Q: What is the target?

A: Vertebrate cellular retinoic acid-binding protein 1, which carries retinoic acid inside cells.

Q: Here is its sequence: MPADFNGKWTLESSDKFEDYLKTLNIDFATRKIAISLSQTKVIVQDGDKFDFKTLSTFRNYEHAFTVGVEWDEYTKGLDNRHVKSLVRWEGDTLVCTQKGEKCNRGWKHWIEGDKLYLELTCEDVICVQVFKRK

And here is the starting minibinder, 73 residues long: SEEEKEEIREAMIELVRERFRDKVKEELKKKGSPAADNDEAIEKIVSPWVEKKRDAIKNLEDFIKVMKEIFDN

Backbone model:
């Protein structure tokens, strides 16, 4: 039984997010703006089908995927790259690989206690963000 | 530094421009207008609006306010 990600989650802390943005070649000024923005995630989960809605000062947008089904993702508004994205379960952790130009790019989501964790990976950088349930 | 602050300010203005351009393009597509695929036509709408907002965007708080204005329609 996969973990239950359903809910509204507000960013509580972020570690190495600017370093992660550097691996994506985000310019200095944009990085400084990005690390100052608030984030809220609204997740709707129905089994292996997910709808992630990101509410930020910058943009509200929605991503839908099904675990095991690869899709073409365009990272519009971040680094504007095309990647082949695939999400798999590893235990109770959602693990996404984002195959494209950048090596070792992906993310993981899991729940620990009452917190939602996001691990963002690109090249040799690992960024960890922690969200609390709203 | 003052140079870094101005660089950040210019980046904020460019992010506002990009967001408004996307908004204008989205609205044109909803109307079925061929202008939605005409970059020159879109820029004729976007540039004057952004230039009016340029002096209003001095810091992060101003930026957030303007972005919310665009985002919330």
């Amino acid at each position: 039984m996969p973990a239950d990600f359903n809910g509204k989650w507000t960013l509580e802390s972020s570690d190495k997010f600017e370093d992660y943005l550097k691996t994506l070649n985000i310019d200095f000024a944009t990085r400084k703006i990005a690390i100052s923005l608030s984030q809220t995630k609204v997740i709707v989960q129905d089994g292996d089908k997910f709808d992630f809605k990101t509410l930020s000062t910058f943009r509200n947008y929605e991503h839908a995927f099904t675990v095991g089904v690869e899709w073409d993702e365009y990272t519009k508004g971040l680094d504007n790259r095309h990647v082949k994205s695939l999400v798999r379960w590893e235990g109770d952790t959602l693990v996404c690989t984002q195959k494209g130009e950048k090596c070792n790019r992906g993310w993981k989501h899991w729940i620990e206690g009452d917190k939602l964790y996001l691990e963002l990976t690109c090249e040799d950088v690992i960024c960890v963000q922690v969200f609390k349930r709203k | 530094s003052e140079e870094e602050k101005e660089e950040i300010r210019e980046a904020m203005i460019e992010l506002v421009r990009e967001r408004f351009r996307d908004k204008v393009k989205e609205e044109l597509k909803k109307k079925g207008s061929p202008a939605a695929d005409n970059d020159e036509a879109i820029e004729k709408i976007v540039s004057p609006w952004v230039e009016k907002k340029r002096d209003a965007i001095k810091n992060l708080e101003d930026f957030i306010k303007v972005m919310k204005e665009i985002f919330d329609n």

Where do they meet?

A: On a helical stretch of the target bearing Phe28, Ala29, Lys32, Ile33 and Ser36, and a nearby loop around Thr57, Phe58 and Asn60. The binder faces these mainly with its first and third helices. All structures and outcomes here are computational predictions, and none comes from an assay. Each mutant is compared with the reference, meaning the best design so far.

Q: Does changing the binder's aspartate 22 to serine and phenylalanine 63 to arginine hurt binding?

A: Yes, predicted binding falls sharply, and no reliable pose emerges. Binder Asp22 only grazes target Arg59 and Lys76, while Phe63 rests on target Ile33. A charge beside that hydrophobic side chain may be costly, though neither substitution is tested alone.

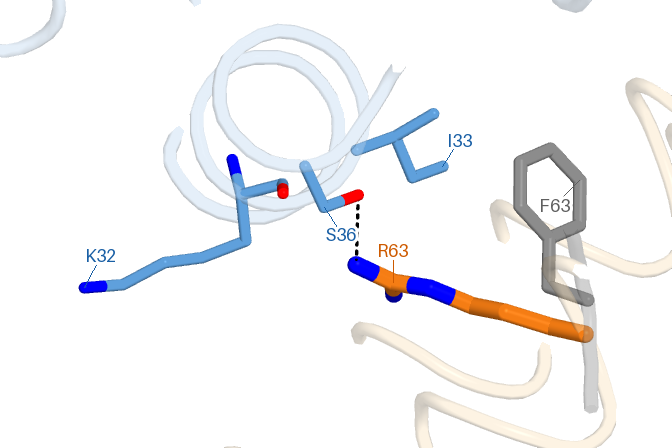
Phenylalanine 63 to arginine, with the old binder overlaid on the new pose, the old side chain gray, the new orange, and target Lys32, Ile33 and Ser36 blue. Each close-up shows one of several predicted models, with close polar atoms joined by dashes; a bond that most other predictions lack is treated as absent in the text.

Q: Can you tell me how binding shifts, if at all, with glutamate 7 to tryptophan and phenylalanine 63 to valine?

A: It shifts far downward in the prediction, leaving the binder's placement uncertain. Tryptophan may crowd target Phe28, where binder Glu7 lies, and valine may be too short to replace the ring against target Ile33.

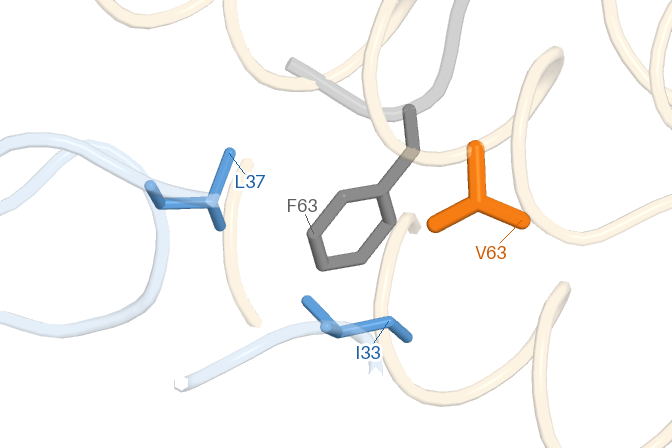
Phenylalanine 63 to valine, with target Ile33 and Leu37.

Q: How would binding shift if the binder took on glutamate 4 to phenylalanine and isoleucine 8 to valine?

A: It is predicted to weaken greatly, with no dependable pose. Binder Glu4 meets target Phe28, and Ile8 nestles among target Phe28, Ala29, Lys32 and Ile33. Shortening so central a side chain could leave a gap, or the new ring could fit badly.

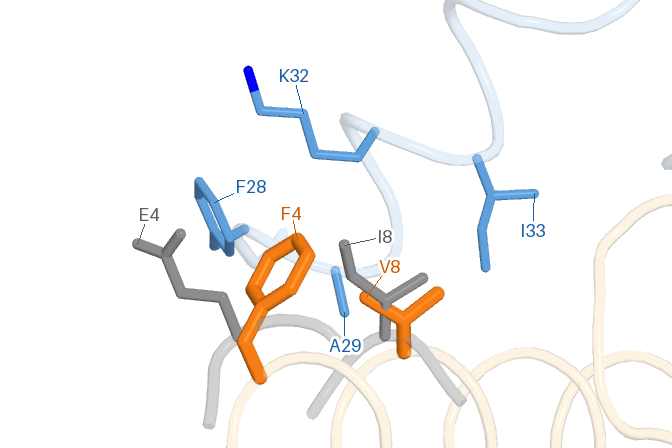
Glutamate 4 to phenylalanine and isoleucine 8 to valine, with target Phe28, Ala29, Lys32 and Ile33.

Q: Do isoleucine 8 to tryptophan and aspartate 22 to lysine hurt?

A: Yes, severely in the model, which cannot place the binder with confidence. Tryptophan may overfill the niche of binder Ile8, and lysine could bring positive charge near target Arg59 and Lys76.

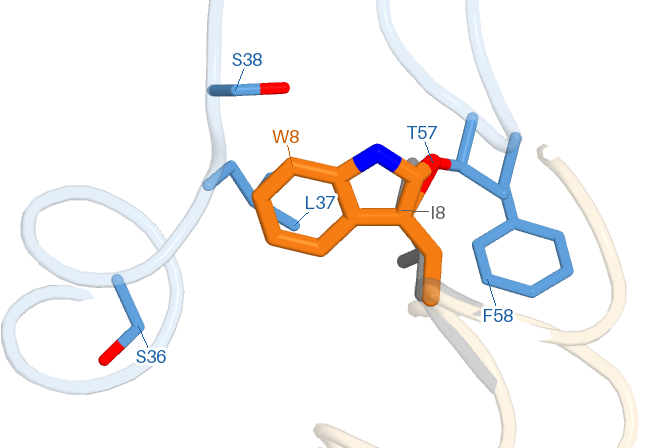
Isoleucine 8 to tryptophan, the old binder overlaid on the new pose, with target Ser36, Leu37, Thr57 and Phe58.

Q: How does binding shift, if at all, with glutamate 2 to alanine and isoleucine 70 to asparagine?

A: Predicted binding shifts upward, and this mutant becomes the reference. Neither position steadily touches the target before or after, and binder Phe63 loosens from target Ile33, so the contacts don't explain the gain.

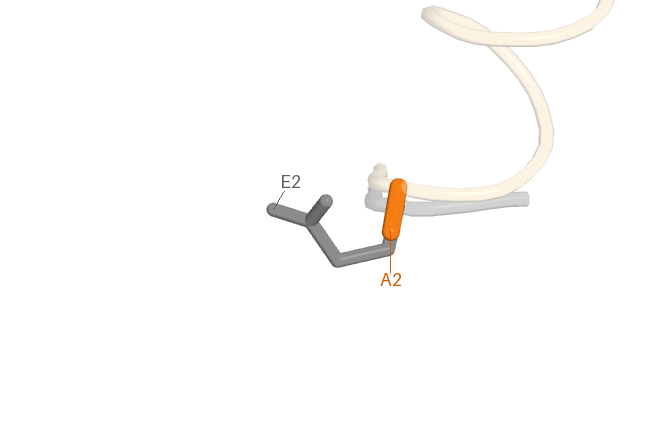
Glutamate 2 to alanine, with no target residue close enough to draw.

Q: What would happen with glutamate 10 to glutamine and alanine 35 to glutamate?

A: Computed binding would stay about level, so neither is kept. Binder position 10, in the first helix, and position 35, in a loop, make no lasting target contact with either side chain.

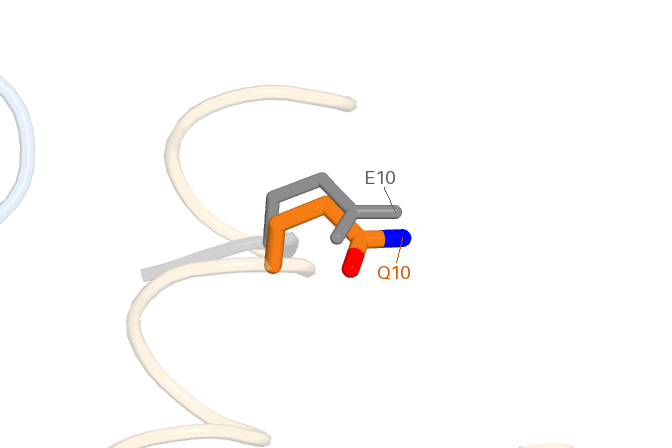
Glutamate 10 to glutamine, with no target residue within drawing range.

Q: Do glutamate 7 to valine and leucine 15 to tyrosine hurt binding?

A: Yes, predicted binding drops. Binder Leu15 sits against target Ile33 and Phe58, whereas tyrosine lies against Phe58 and Arg59 and hydrogen-bonds to the Phe58 backbone. Binder Ile8 also loses target Ile33, and Val7 only skims target Phe28 and Ala29, where Glu7 rests on Ala29. The hydrogen bond apparently cannot repay the lost packing.

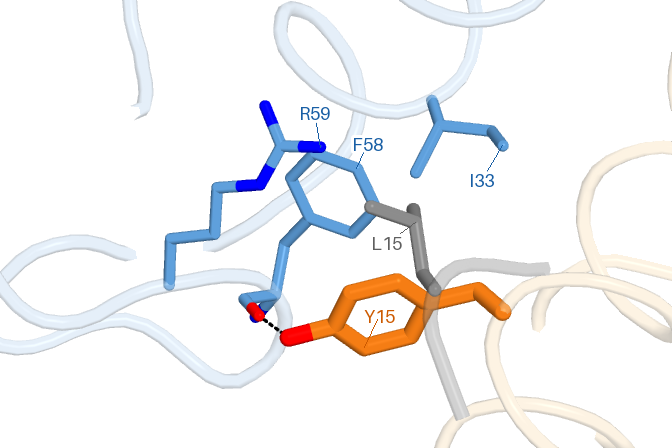
Leucine 15 to tyrosine, with target Ile33, Phe58 and Arg59.

Q: Is there any shift with lysine 31 to leucine and glutamate 69 to serine?

A: Essentially none is predicted, and the reference stands. Neither position engages the target in either form. Binder Glu7 loses its packing against target Ala29, at no evident cost.

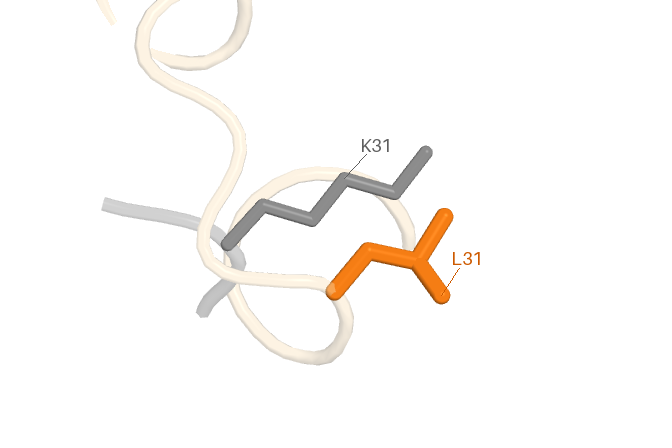
Lysine 31 to leucine, with no target residue near enough to show.

Q: How would binding respond to glutamate 7 to isoleucine and isoleucine 64 to leucine?

A: It would be expected to weaken. Binder Ile64 presses against target Leu37 and Thr57, but leucine merely brushes Leu37. Binder Ile7 likewise meets target Ala29 more loosely than glutamate does. Leucine and isoleucine are the same size, so branching may matter at position 64.

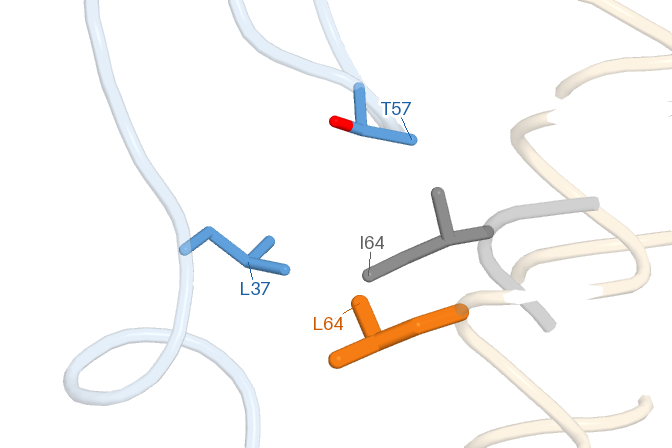
Isoleucine 64 to leucine, with target Leu37 and Thr57.

Q: Do lysine 5 to arginine and phenylalanine 63 to tyrosine hurt?

A: No, they help predicted binding, and both join the reference. Binder Phe63 only grazes target Ile33 and Leu37, while Tyr63 lies against target Thr57 and hydrogen-bonds to its backbone. Binder Ile64 loses Thr57, but Leu15 gains target Arg59, and Arg19 hydrogen-bonds to the backbone of target Ser56. Position 5 has no steady contact either way, so the likelier cause is the added hydroxyl, which suits a loop's exposed backbone.

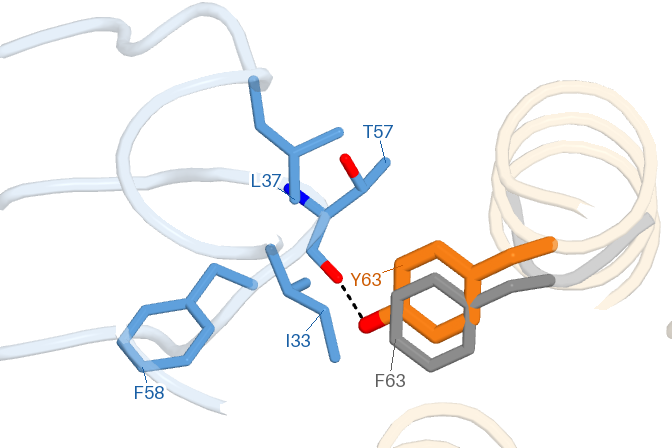
Phenylalanine 63 to tyrosine, with target Ile33, Leu37, Thr57 and Phe58.

Q: Can you tell me how binding shifts with glutamate 4 to glutamine and leucine 15 to isoleucine?

A: It hardly shifts in the model, so neither carries forward. Binder Gln4 keeps target Phe28, suggesting the charge is dispensable, and Ile15 keeps target Ile33 and Phe58 while losing Arg59. Binder Ala11, Asp72 and Asn73 pick up contacts without a net benefit.

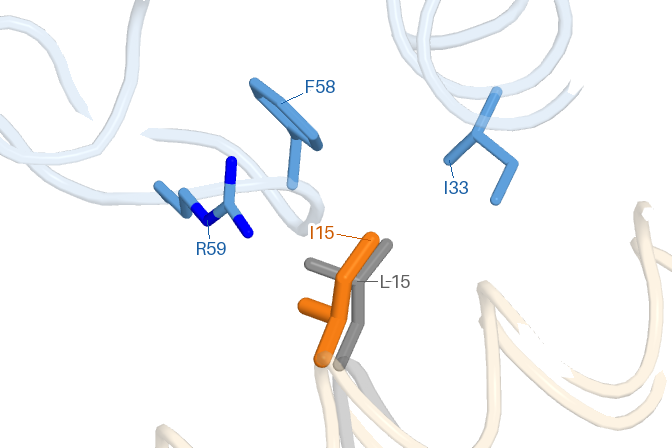
Leucine 15 to isoleucine, with target Ile33, Phe58 and Arg59.

Q: How would binding shift with leucine 60 to glutamine and tyrosine 63 to asparagine?

A: It is predicted to weaken drastically, with no trustworthy pose. Glutamine puts a polar group where binder Leu60 meets target Leu37, and asparagine is probably too short to reproduce tyrosine's bond to target Thr57.

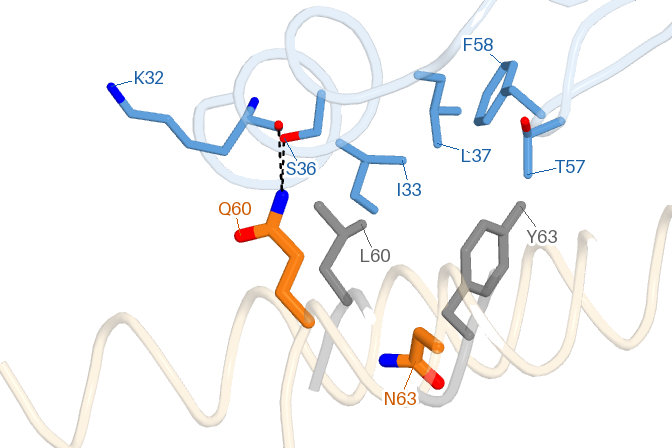
Leucine 60 to glutamine and tyrosine 63 to asparagine, with target Ile33, Ser36, Leu37 and Thr57.

Q: Do glutamate 4 to leucine and leucine 60 to histidine hurt?

A: Yes, computed binding suffers badly. Binder Leu4 still meets target Phe28, and His60 keeps target Leu37 while adding a hydrogen bond to Ser36. Target Ile33 gains binder Tyr63 but loses Ile8. A polar ring may unsettle the hydrophobic fit, though the contacts hardly explain so large a drop.

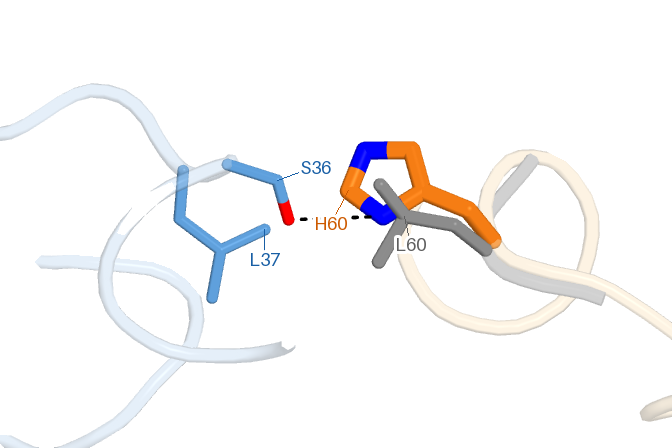
Leucine 60 to histidine, with target Ser36 and Leu37.

Q: How does binding move, if at all, with alanine 11 to valine and tyrosine 63 to serine?

A: Steeply downward, by prediction. Binder Val11 meets target Ala29 and Ile33 more closely than alanine does, but Ser63 trades the bond to target Thr57 for contact with Phe58. Binder Arg19 loses target Ser56, and Ile64 moves from target Leu37 to Thr57. Losing the backbone bonds plausibly outweighs the added packing.

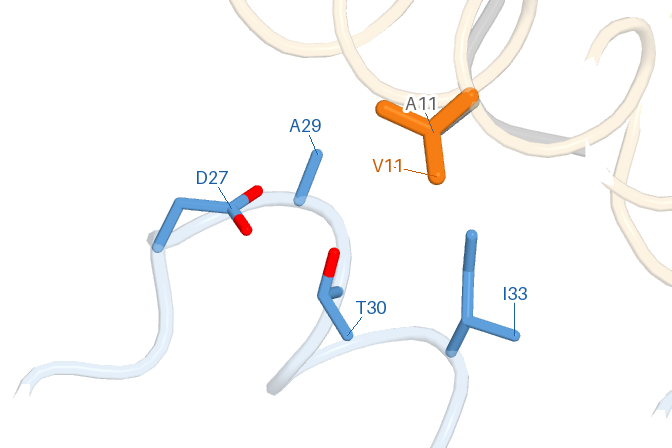
Alanine 11 to valine, with target Asp27, Ala29, Thr30 and Ile33.

Q: What would glutamate 7 to alanine and alanine 56 to lysine do?

A: They would be expected to strengthen binding, and this mutant becomes the reference. Binder Ala7 touches target Ala29 more lightly than glutamate does, while Ala11 settles onto it. At the binder's tail, Asp72 gains a backbone hydrogen bond to target Asn60, and Asn73 meets target Thr57. Binder position 56 has no steady contact before or after. A smaller residue 7 may let the helix seat better, but its effect isn't isolated.

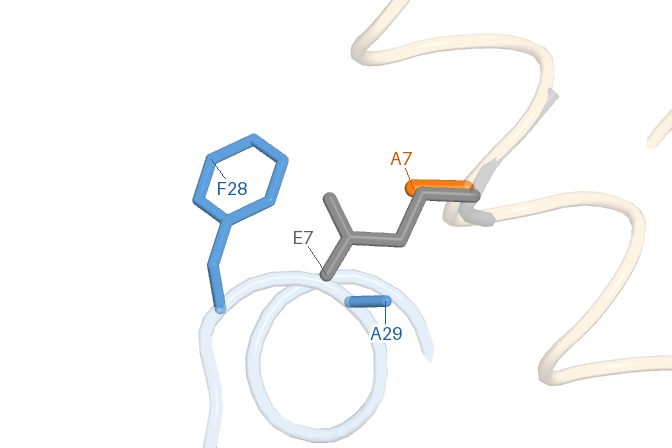
Glutamate 7 to alanine, with target Phe28 and Ala29.

Q: Do valine 46 to alanine and glutamate 61 to glycine hurt?

A: No, predicted binding is essentially unchanged, and the reference stays. Neither position holds a target contact in either version, although binder Glu18 gains packing against target Arg59.

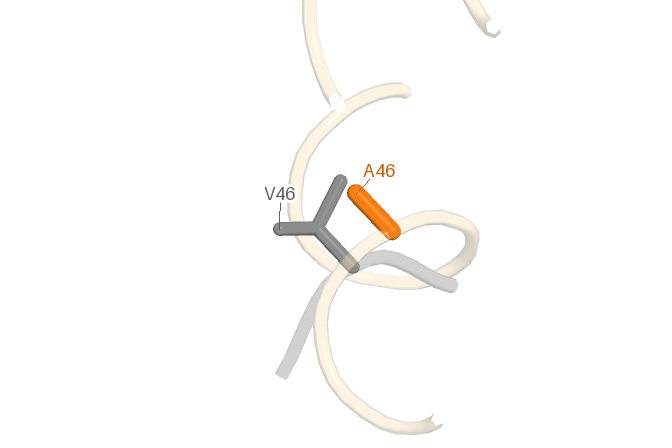
Valine 46 to alanine, with no target residue close enough to appear.

Q: Does binding shift with glutamate 18 to tyrosine and arginine 19 to tyrosine?

A: It shifts far downward in the model, and the pose becomes uncertain. In the reference, binder Glu18 forms a salt bridge with target Arg59, and Arg19 bonds to the backbone of target Ser56. Neutral, rigid rings probably cannot stand in for these flexible, charged side chains.

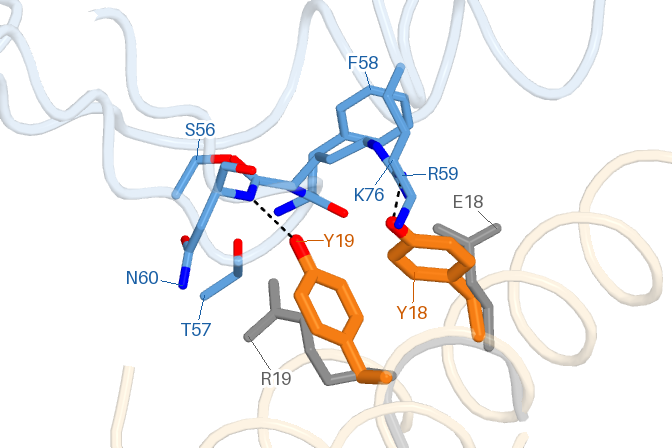
Glutamate 18 to tyrosine and arginine 19 to tyrosine, with target residues including Ser56, Phe58 and Arg59.

Q: How would binding shift with methionine 12 to phenylalanine and asparagine 73 to histidine?

A: It is predicted to weaken greatly. Binder Phe12 keeps methionine's contact with target Ile33, but Ile8 loses its own, perhaps crowded out. Binder His73 gives up asparagine's hold on target Ser56 and Thr57, while Lys68 and Asp72 release target Thr57 and Asn60, respectively. Either substitution could be responsible.

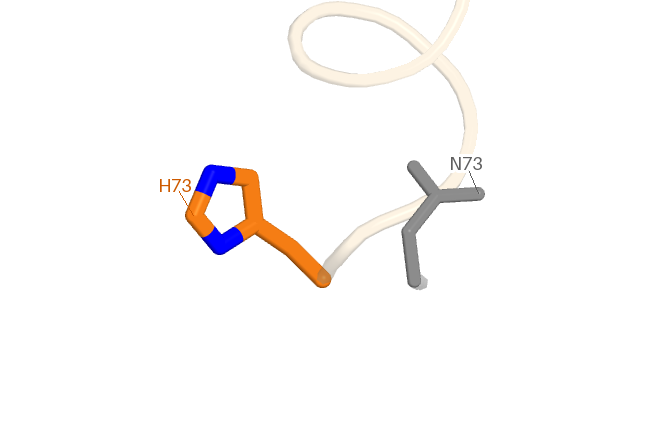
Asparagine 73 to histidine, the old binder overlaid on the new pose, with no target residue near enough to draw.

Q: Do tyrosine 63 to phenylalanine and glutamate 69 to serine hurt?

A: Yes, modelled binding falls heavily. Lacking the hydroxyl, binder Phe63 loses the backbone bond and only skims target Ile33, Leu37 and Thr57. Binder Ile64 regains target Thr57, but binder Lys68, Asp72 and Asn73 each lose contact with part of that loop. Position 69 stays out of steady contact, and its serine appears in an earlier neutral mutant, so the hydroxyl is the likely cause.

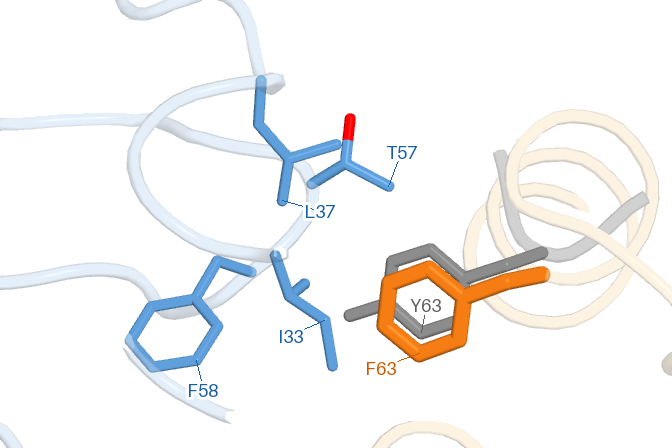
Tyrosine 63 to phenylalanine, with target Ile33, Leu37, Thr57 and Phe58.

Q: Which design comes out best?

A: The current reference, predicted to bind far better than the start, with a confidently modelled interface. It carries glutamate 2 to alanine, lysine 5 to arginine, glutamate 7 to alanine, alanine 56 to lysine, phenylalanine 63 to tyrosine and isoleucine 70 to asparagine.

Its sequence is: SAEEREAIREAMIELVRERFRDKVKEELKKKGSPAADNDEAIEKIVSPWVEKKRDKIKNLEDYIKVMKENFDN

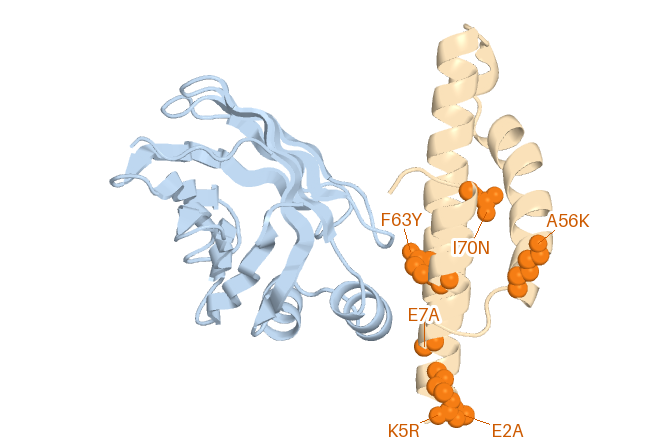
The final complex, target pale blue and binder pale orange, with side chains that differ from the start as orange spheres.

Q: What does this target want from a binder?

A: Around the target's helical stretch, the predictions favor nonaromatic hydrophobic side chains: binder Ile8 and Met12 on target Ile33, leucine or isoleucine at 15 spanning target Ile33 and Phe58, and binder Leu60 and Ile64 on target Leu37. Alanine suits binder positions 7 and 11, beside target Ala29.

Along the target's loop, they favor polar partners. The best supported is binder Tyr63, bonding to the backbone of target Thr57. Binder Arg19 reaches target Ser56, binder Glu18 pairs with target Arg59, and the binder's tail, Asp72 and Asn73, lies along the same loop.

Because the substitutions come in pairs, individual blame is tentative. Still, the predictions argue against resizing binder Ile8, placing aromatic rings at 12, 15, 18 or 19, making position 60 polar, or giving up the tyrosine at 63.